# Editing a minibinder against a carboxymuconolactone decarboxylase family protein

The target was a carboxymuconolactone decarboxylase family protein from an unclassified Roseibium.

Target sequence: MTRIPVPEDGELDERTRDFISKLPDLNMVRMLARTGIAPEIYQSVSAIFNDDWFPALDREIMLFRTAHANNSPYEIGFHRAVYTFPEGLVDAILSDRLEQLDPWHRRLCEMCDEMAQKTELSPASVKELVDHYGGYNQATRAIFVMSWFNWLSRFADSTGVPLETAEQLAGVQSPTD

Starting binder sequence: MDELIRPRYVFFFFGFFPSSSIPLDKEGMTVKELKKLVKEKRPKAKKVYYFDDDGDLEVIDLD

Predicted complex (target, then binder):
Amino acid sequence: MTRIPVPEDGELDERTRDFISKLPDLNMVRMLARTGIAPEIYQSVSAIFNDDWFPALDREIMLFRTAHANNSPYEIGFHRAVYTFPEGLVDAILSDRLEQLDPWHRRLCEMCDEMAQKTELSPASVKELVDHYGGYNQATRAIFVMSWFNWLSRFADSTGVPLETAEQLAGVQSPTD
Amino acid sequence: MDELIRPRYVFFFFGFFPSSSIPLDKEGMTVKELKKLVKEKRPKAKKVYYFDDDGDLEVIDLD
């Protein structure tokens, strides 16, 4: 078998079971639990989705475009099912029709493509992040988040985590509600 | 009456990962004060999460 099955509780230690019992019952959560370090992963990840670093829409564009650039059907499927976006925005990001986007969002998409395809951003792209977000710390945060979304694509697709059922997704809160 | 907590930030689950977090003042606050602050910033949120000083995940029901 070339894929990793979603774990049952009996395959997880007590610390891991206790931790994930406090989270939504989602396949990705359980897959991360196989590592034995889900609490540490979530502690780190919870810190990087900081609303003060840059607009939430910029982060969502980085997520969707990186998933597209990596051809990650799990991530595209999950986030389309959970999020409500302005009409046409997600389709523009996923169709390569970037001319429909605000100029900065277009540049973010191109940077996501660049990082996914070439494993690094060009010096010009890094300078644009510095100028737009207002400093080296802010640009570093953006690079970290873009890199994290590449990690997510590779993890989801390599493990073969199945897309959650409609019943599982019905219990997930939307950030646009 | 209420015990003080000192989370560095709180976060929300809008998926399988946290998708939004709010940094907090280093000053301590009560759970009631935290709920008020969160409801002002995210009126429709139903739960908020933080890691306590021991690294344990805490869940606060906002409803």

All structures and outcomes here came from computational prediction rather than measurement, and real binding may differ.

## Round 1

Editing binder Ser19 to His and Leu57 to Val left predicted affinity essentially unchanged. His19 lost serine's backbone hydrogen bond to target Arg59. The shorter Val57 still met target Phe19, Lys22 and Leu23, suggesting that either aliphatic side chain could serve there. The starting design remained the template, the best design so far and the basis for the next edits.

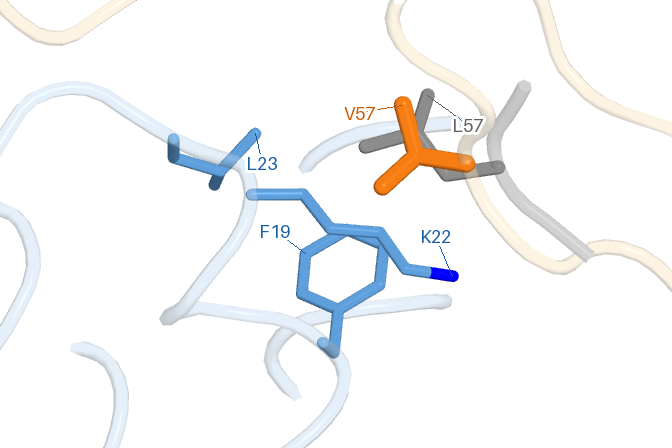
Leu57 to Val beside target Phe19, Lys22 and Leu23, with the old side chain gray, the new one orange and target residues blue. Throughout, dashed lines are the polar contacts of just the one model drawn; the text counts only contacts that most of the models share.

## Round 2

Arg42 to Glu and Phe51 to Leu made a poorer predicted binder and were discarded. Neither residue at binder position 42 touched the target consistently. The Phe51 ring had spanned target Phe19, Tyr42 and Gln43, whereas leucine reached only Gln43. Lost aromatic packing was a plausible cause, although the charge reversal could also have contributed.

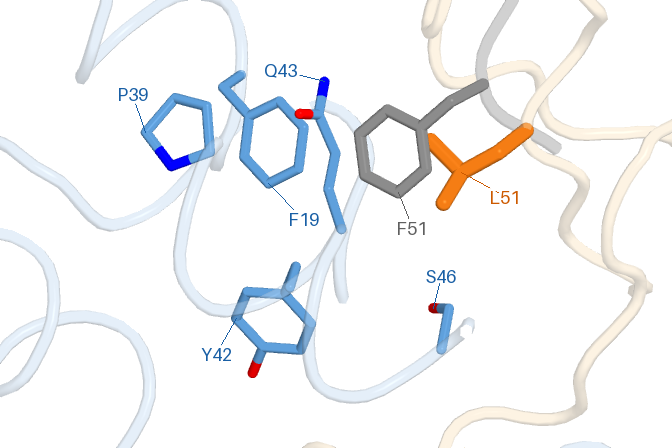
Phe51 to Leu near target Phe19, Tyr42 and Gln43.

## Round 3

With Lys41 to Arg and Val48 to Ala, predicted affinity increased, and both edits entered the template. Lys41 had made no lasting contact, but arginine, with its longer reach and broad charged group, formed a salt bridge with target Asp52. Binder position 48 stayed out of contact, though an indirect contribution could not be excluded.

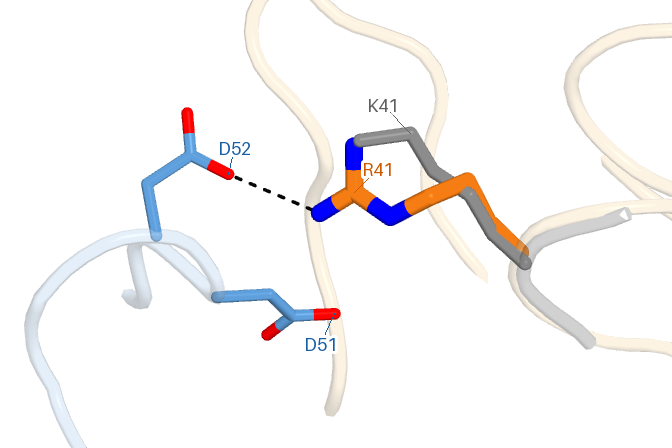
Lys41 to Arg beside target Asp51 and Asp52.

## Round 4

Phe13 to Leu and Phe16 to Tyr improved the modelled interface and were carried forward. Tyr16 kept a ring among target Met28, Phe78, His79 and Leu152 and added a hydrogen bond to Glu75. Its hydroxyl appeared to suit a largely nonpolar pocket containing an acidic group. Leu13 gave up contact with target Pro24 but gained a backbone hydrogen bond to Gln173, so either edit may have helped.

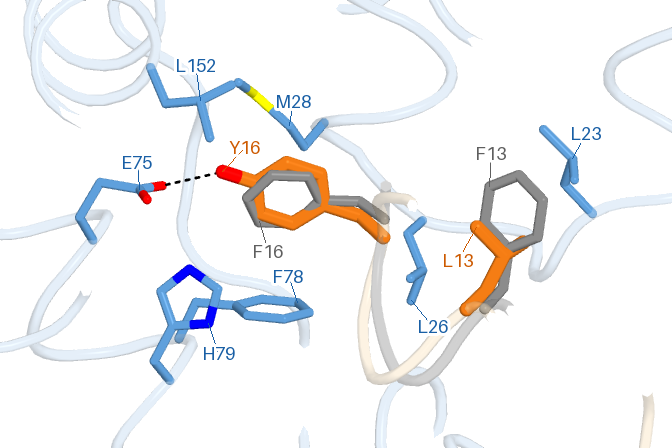
Phe16 to Tyr and Phe13 to Leu, with target Leu23, Met28, Glu75 and Phe78.

## Round 5

Predicted affinity decreased with Leu13 to Phe and Gly15 to Tyr, so the template stood. Phe13 regained target Pro24 but lost the bond to Gln173. Where glycine had only grazed the surface, Tyr15 hydrogen-bonded to target Glu60 and lay against residues including Leu63, Phe78 and His79. These added contacts did not explain the decline; the loop may have needed glycine's small size or backbone freedom.

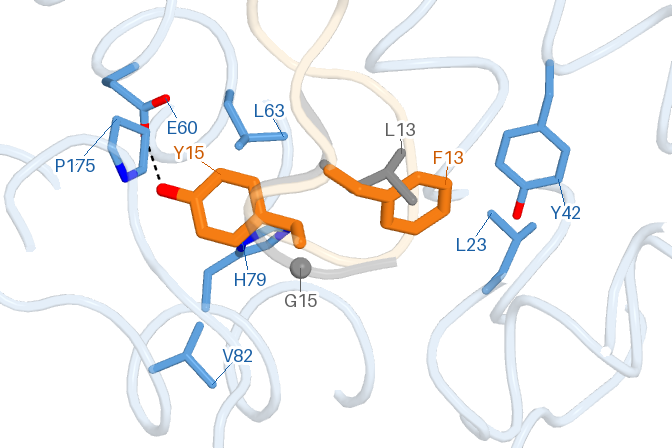
Gly15 to Tyr and Leu13 to Phe, with target Leu23, Glu60, Leu63 and His79.

## Round 6

Lys44 to Ala and Leu57 to Met were predicted to be damaging and were dropped. Met57 kept leucine's contacts, but Ala44 no longer reached target Asp177, and binder Arg41 lost its salt bridge. Reduced contact with the target's acidic residues was a possible explanation.

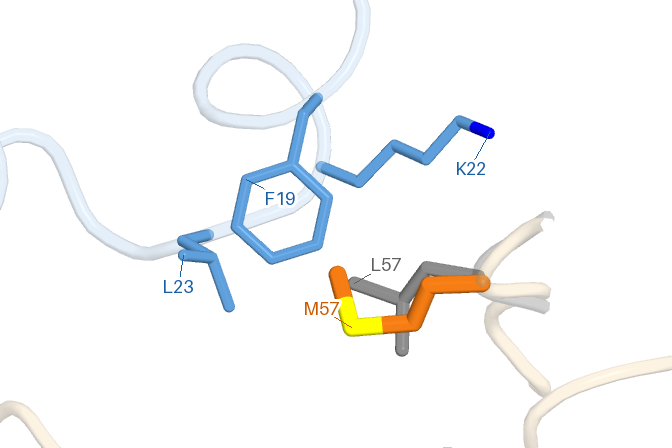
Leu57 to Met beside target Phe19, Lys22 and Leu23.

## Round 7

The design carrying Leu13 to Phe and Gly15 to Phe was predicted to bind far more weakly than the template. Phe15 settled among target Phe49, Phe78, His79 and Tyr83, while the bond from binder position 13 to target Gln173 and the Arg41 salt bridge disappeared. A ring at position 15 again seemed unwelcome, although both rings had been tested only alongside Phe13.

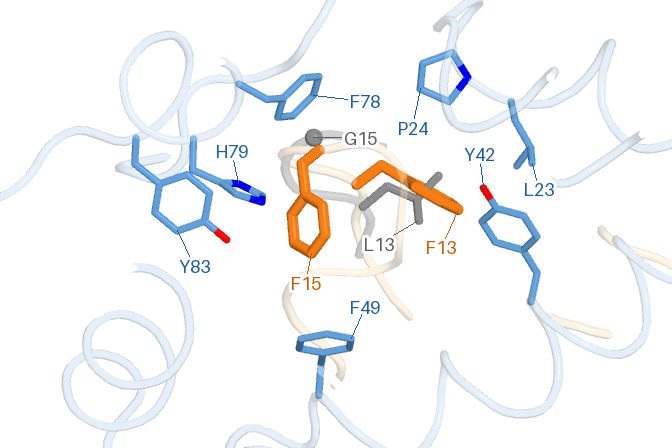
Gly15 to Phe and Leu13 to Phe, with target Leu23, Phe49, Phe78 and Tyr83.

## Round 8

After Ser19 to Pro and Ile22 to Leu, the modelled interface deteriorated, and neither edit was kept. Pro19 preserved the backbone bond to target Arg59, and position 22 lost only a glancing contact with target Asp51. The contacts offered little explanation, though proline's constrained backbone often fits a strand poorly.

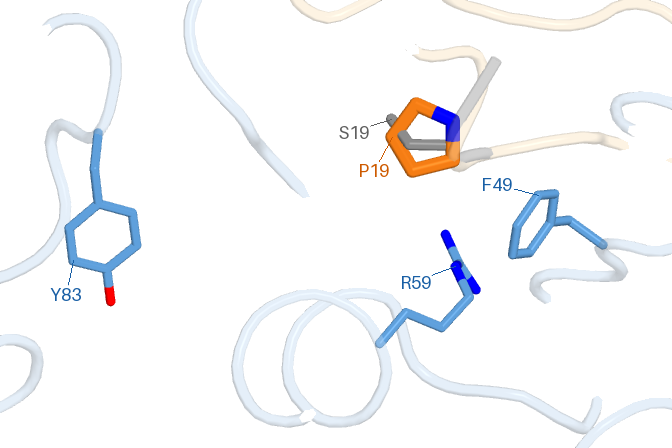
Ser19 to Pro near target Phe49, Arg59 and Tyr83.

## Round 9

Tyr9 to Lys with Phe51 to Leu produced a much poorer predicted binder than the template. Lys9 still hydrogen-bonded to target Ser46 but lost tyrosine's bond to the Gln43 backbone and its packing against Ala47. Leu51 again fell short of target Phe19 and Tyr42. Removing both rings from the binder's strands probably loosened their fit against the target's helices.

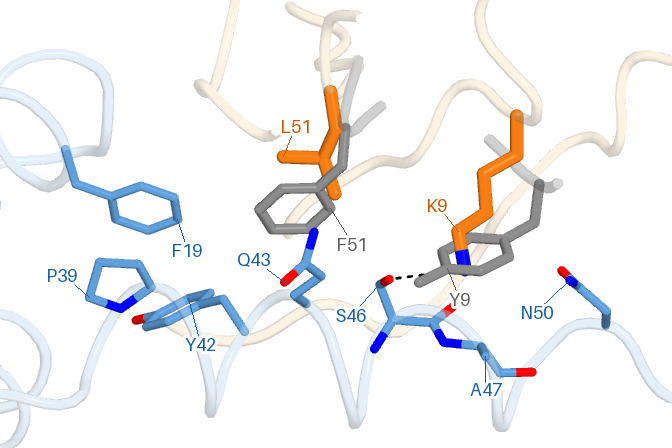
Phe51 to Leu and Tyr9 to Lys, with target Phe19, Tyr42, Gln43 and Ser46.

## Round 10

Phe17 to Ile and Pro18 to Ser were predicted to be tolerated, but brought no clear gain and were not adopted. Ile17 retained contact with target Tyr42, Val45 and Trp148 and added Leu152, suggesting that this loop position did not require a ring. Ser18 gave up proline's packing against target Tyr42 and Ser46.

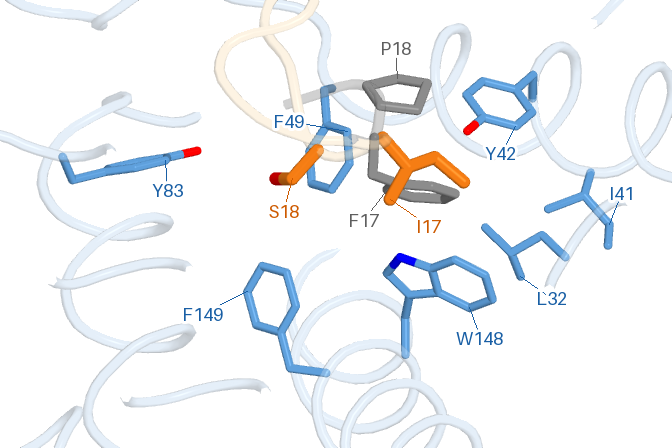
Phe17 to Ile and Pro18 to Ser, with target Tyr42, Phe49, Tyr83 and Trp148.

## Round 11

Tyr9 to Phe and Leu13 to Gly left predicted affinity about level and the template unchanged. Lacking the hydroxyl, Phe9 lost its hydrogen bonds but still touched target Ala47. Gly13 made no persistent contact. Binder Phe14, however, left the target's tail and took over leucine's partners, Leu23 and Tyr42, which may have compensated.

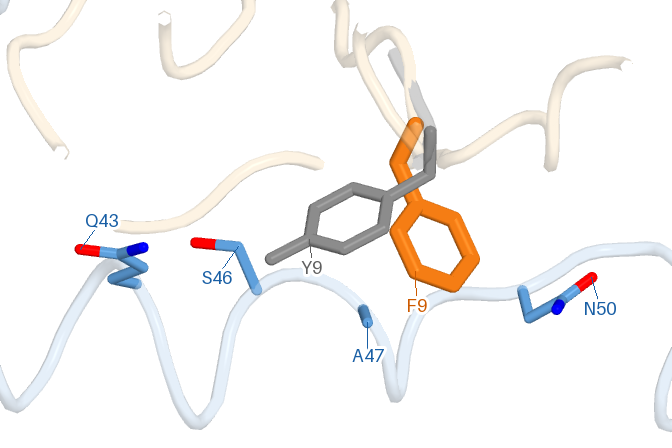
Tyr9 to Phe beside target Gln43, Ser46 and Ala47.

## Round 12

Tyr16 to Phe and Pro18 to Val decreased predicted affinity and were set aside. Valine touched more of the target than proline had, adding Val45 and Phe49, but Phe16 could not hydrogen-bond to target Glu75. Binder Leu13 and Lys47 also lost their backbone bonds to target Gln173. The result supported a role for the Tyr16 hydroxyl without isolating it.

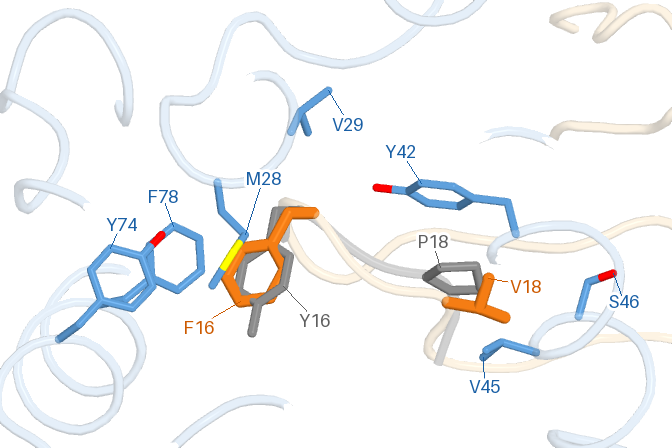
Tyr16 to Phe and Pro18 to Val, with target Met28, Tyr42, Val45 and Phe78.

## Round 13

With Arg41 to Met and Tyr49 to Gln, the design was predicted to bind more weakly than the template. Uncharged methionine could not keep the salt bridge to target Asp52, and Gln49 lost tyrosine's faint contact with target Lys22, Leu23 and Pro24. The salt bridge seemed the more substantial loss.

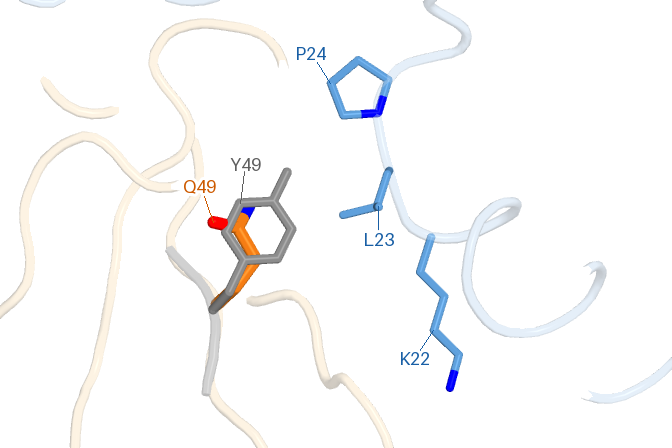
Tyr49 to Gln near target Lys22, Leu23 and Pro24.

## Round 14

Ser20 to Ala and Lys44 to Phe were predicted to be advantageous and joined the template. Ala20 surrendered a hydrogen bond to target Asp51, but neighbouring binder Ser21 now rested against target Ala47 and bonded to its backbone. Phe44 covered target Thr176 as well as Asp177. A better-seated strand, broader contact with the target's tail, or both could have accounted for the gain.

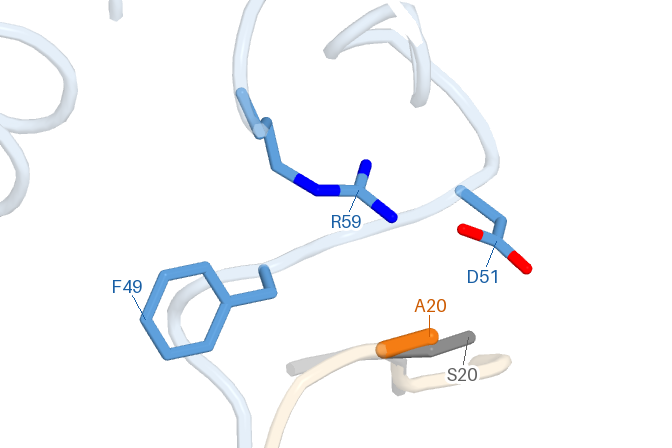
Ser20 to Ala beside target Phe49, Asp51 and Arg59.

## Round 15

Phe17 to Leu and Phe44 to Lys made little difference to predicted affinity and were not retained. In this template Phe17 lay among target Phe49, Leu63, His79, Phe149 and Leu152; leucine kept only Leu63 and Leu152. Lys44 lost target Thr176. Neither ring appeared essential, which hinted that Ala20 had mattered in the previous round.

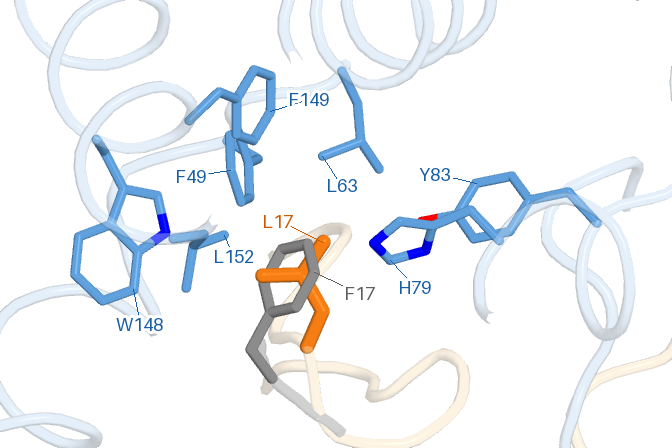
Phe17 to Leu among target Phe49, Leu63, His79, Phe149 and Leu152.

## Round 16

The modelled interface deteriorated sharply with Tyr16 to Glu and Phe51 to Leu, and both were rejected. Glu16 hydrogen-bonded to target His79 but lost packing against Tyr74 and Leu152 and brought a negative charge close to Glu75. Repulsion in this pocket probably compounded the loss of target Phe19 and Tyr42 as partners for position 51.

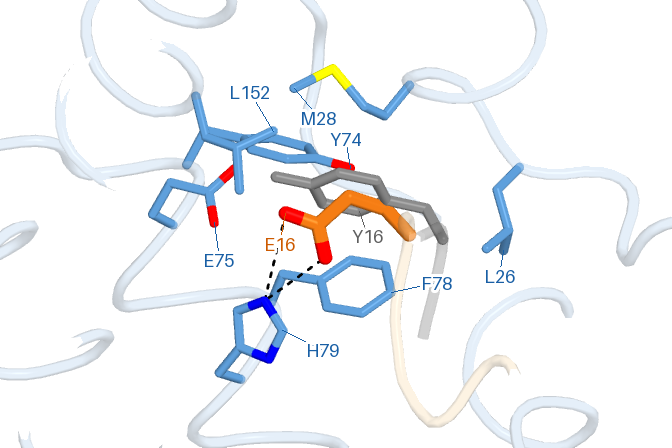
Tyr16 to Glu among target Met28, Glu75, Phe78 and His79.

## Round 17

Ser21 to Trp and Lys47 to Asn greatly decreased predicted affinity. Asn47 preserved the backbone bond to target Gln173. Trp21, however, lost serine's contacts with target Ala47 and its backbone pairing with Phe49 and Asp51, and merely brushed Asn50. The bulky ring probably kept the binder strand from approaching this target loop.

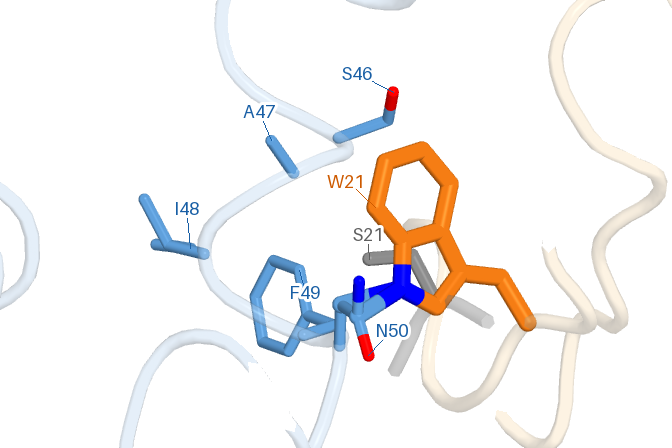
Ser21 to Trp near target Ala47, Phe49 and Asn50.

## The final design

The template from round 14 was the best overall and a far better predicted binder than the start, with a confidently modelled interface. It carried Phe13 to Leu, Phe16 to Tyr, Ser20 to Ala, Lys41 to Arg, Lys44 to Phe and Val48 to Ala.

Final sequence: MDELIRPRYVFFLFGYFPSASIPLDKEGMTVKELKKLVKERRPFAKKAYYFDDDGDLEVIDLD

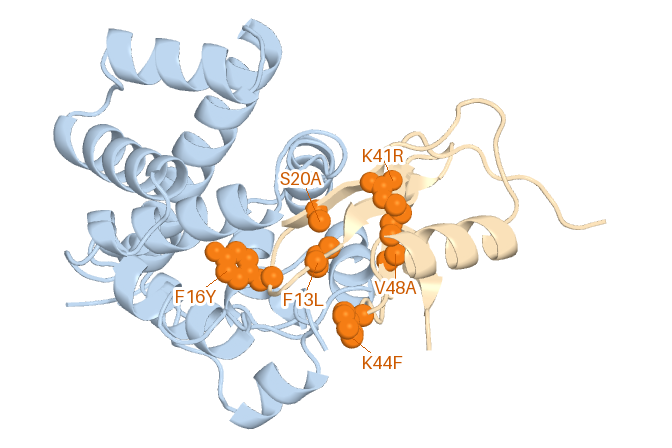
The final complex, with the target pale blue, the binder pale orange and side chains that differ from the start as orange spheres.

## What this target wants from a binder

Because edits came in pairs, preferences at single positions remained inferences. The predictions favored tyrosine at binder position 16, filling a nonpolar pocket while bonding to target Glu75, and phenylalanine at 51, against target Phe19 and Tyr42. They also favored arginine at 41, opposite target Asp52, and small residues at 20 and 21, where the binder strand paired with the target's backbone.

Binder positions 17 and 57 accepted smaller branched hydrophobic side chains, position 9 accepted tyrosine or phenylalanine, and position 44 accepted phenylalanine or lysine. The predictions argued against an acid at 16, a bulky residue at 21, leucine at 51, rings at both 13 and 15 and, more tentatively, proline at 19.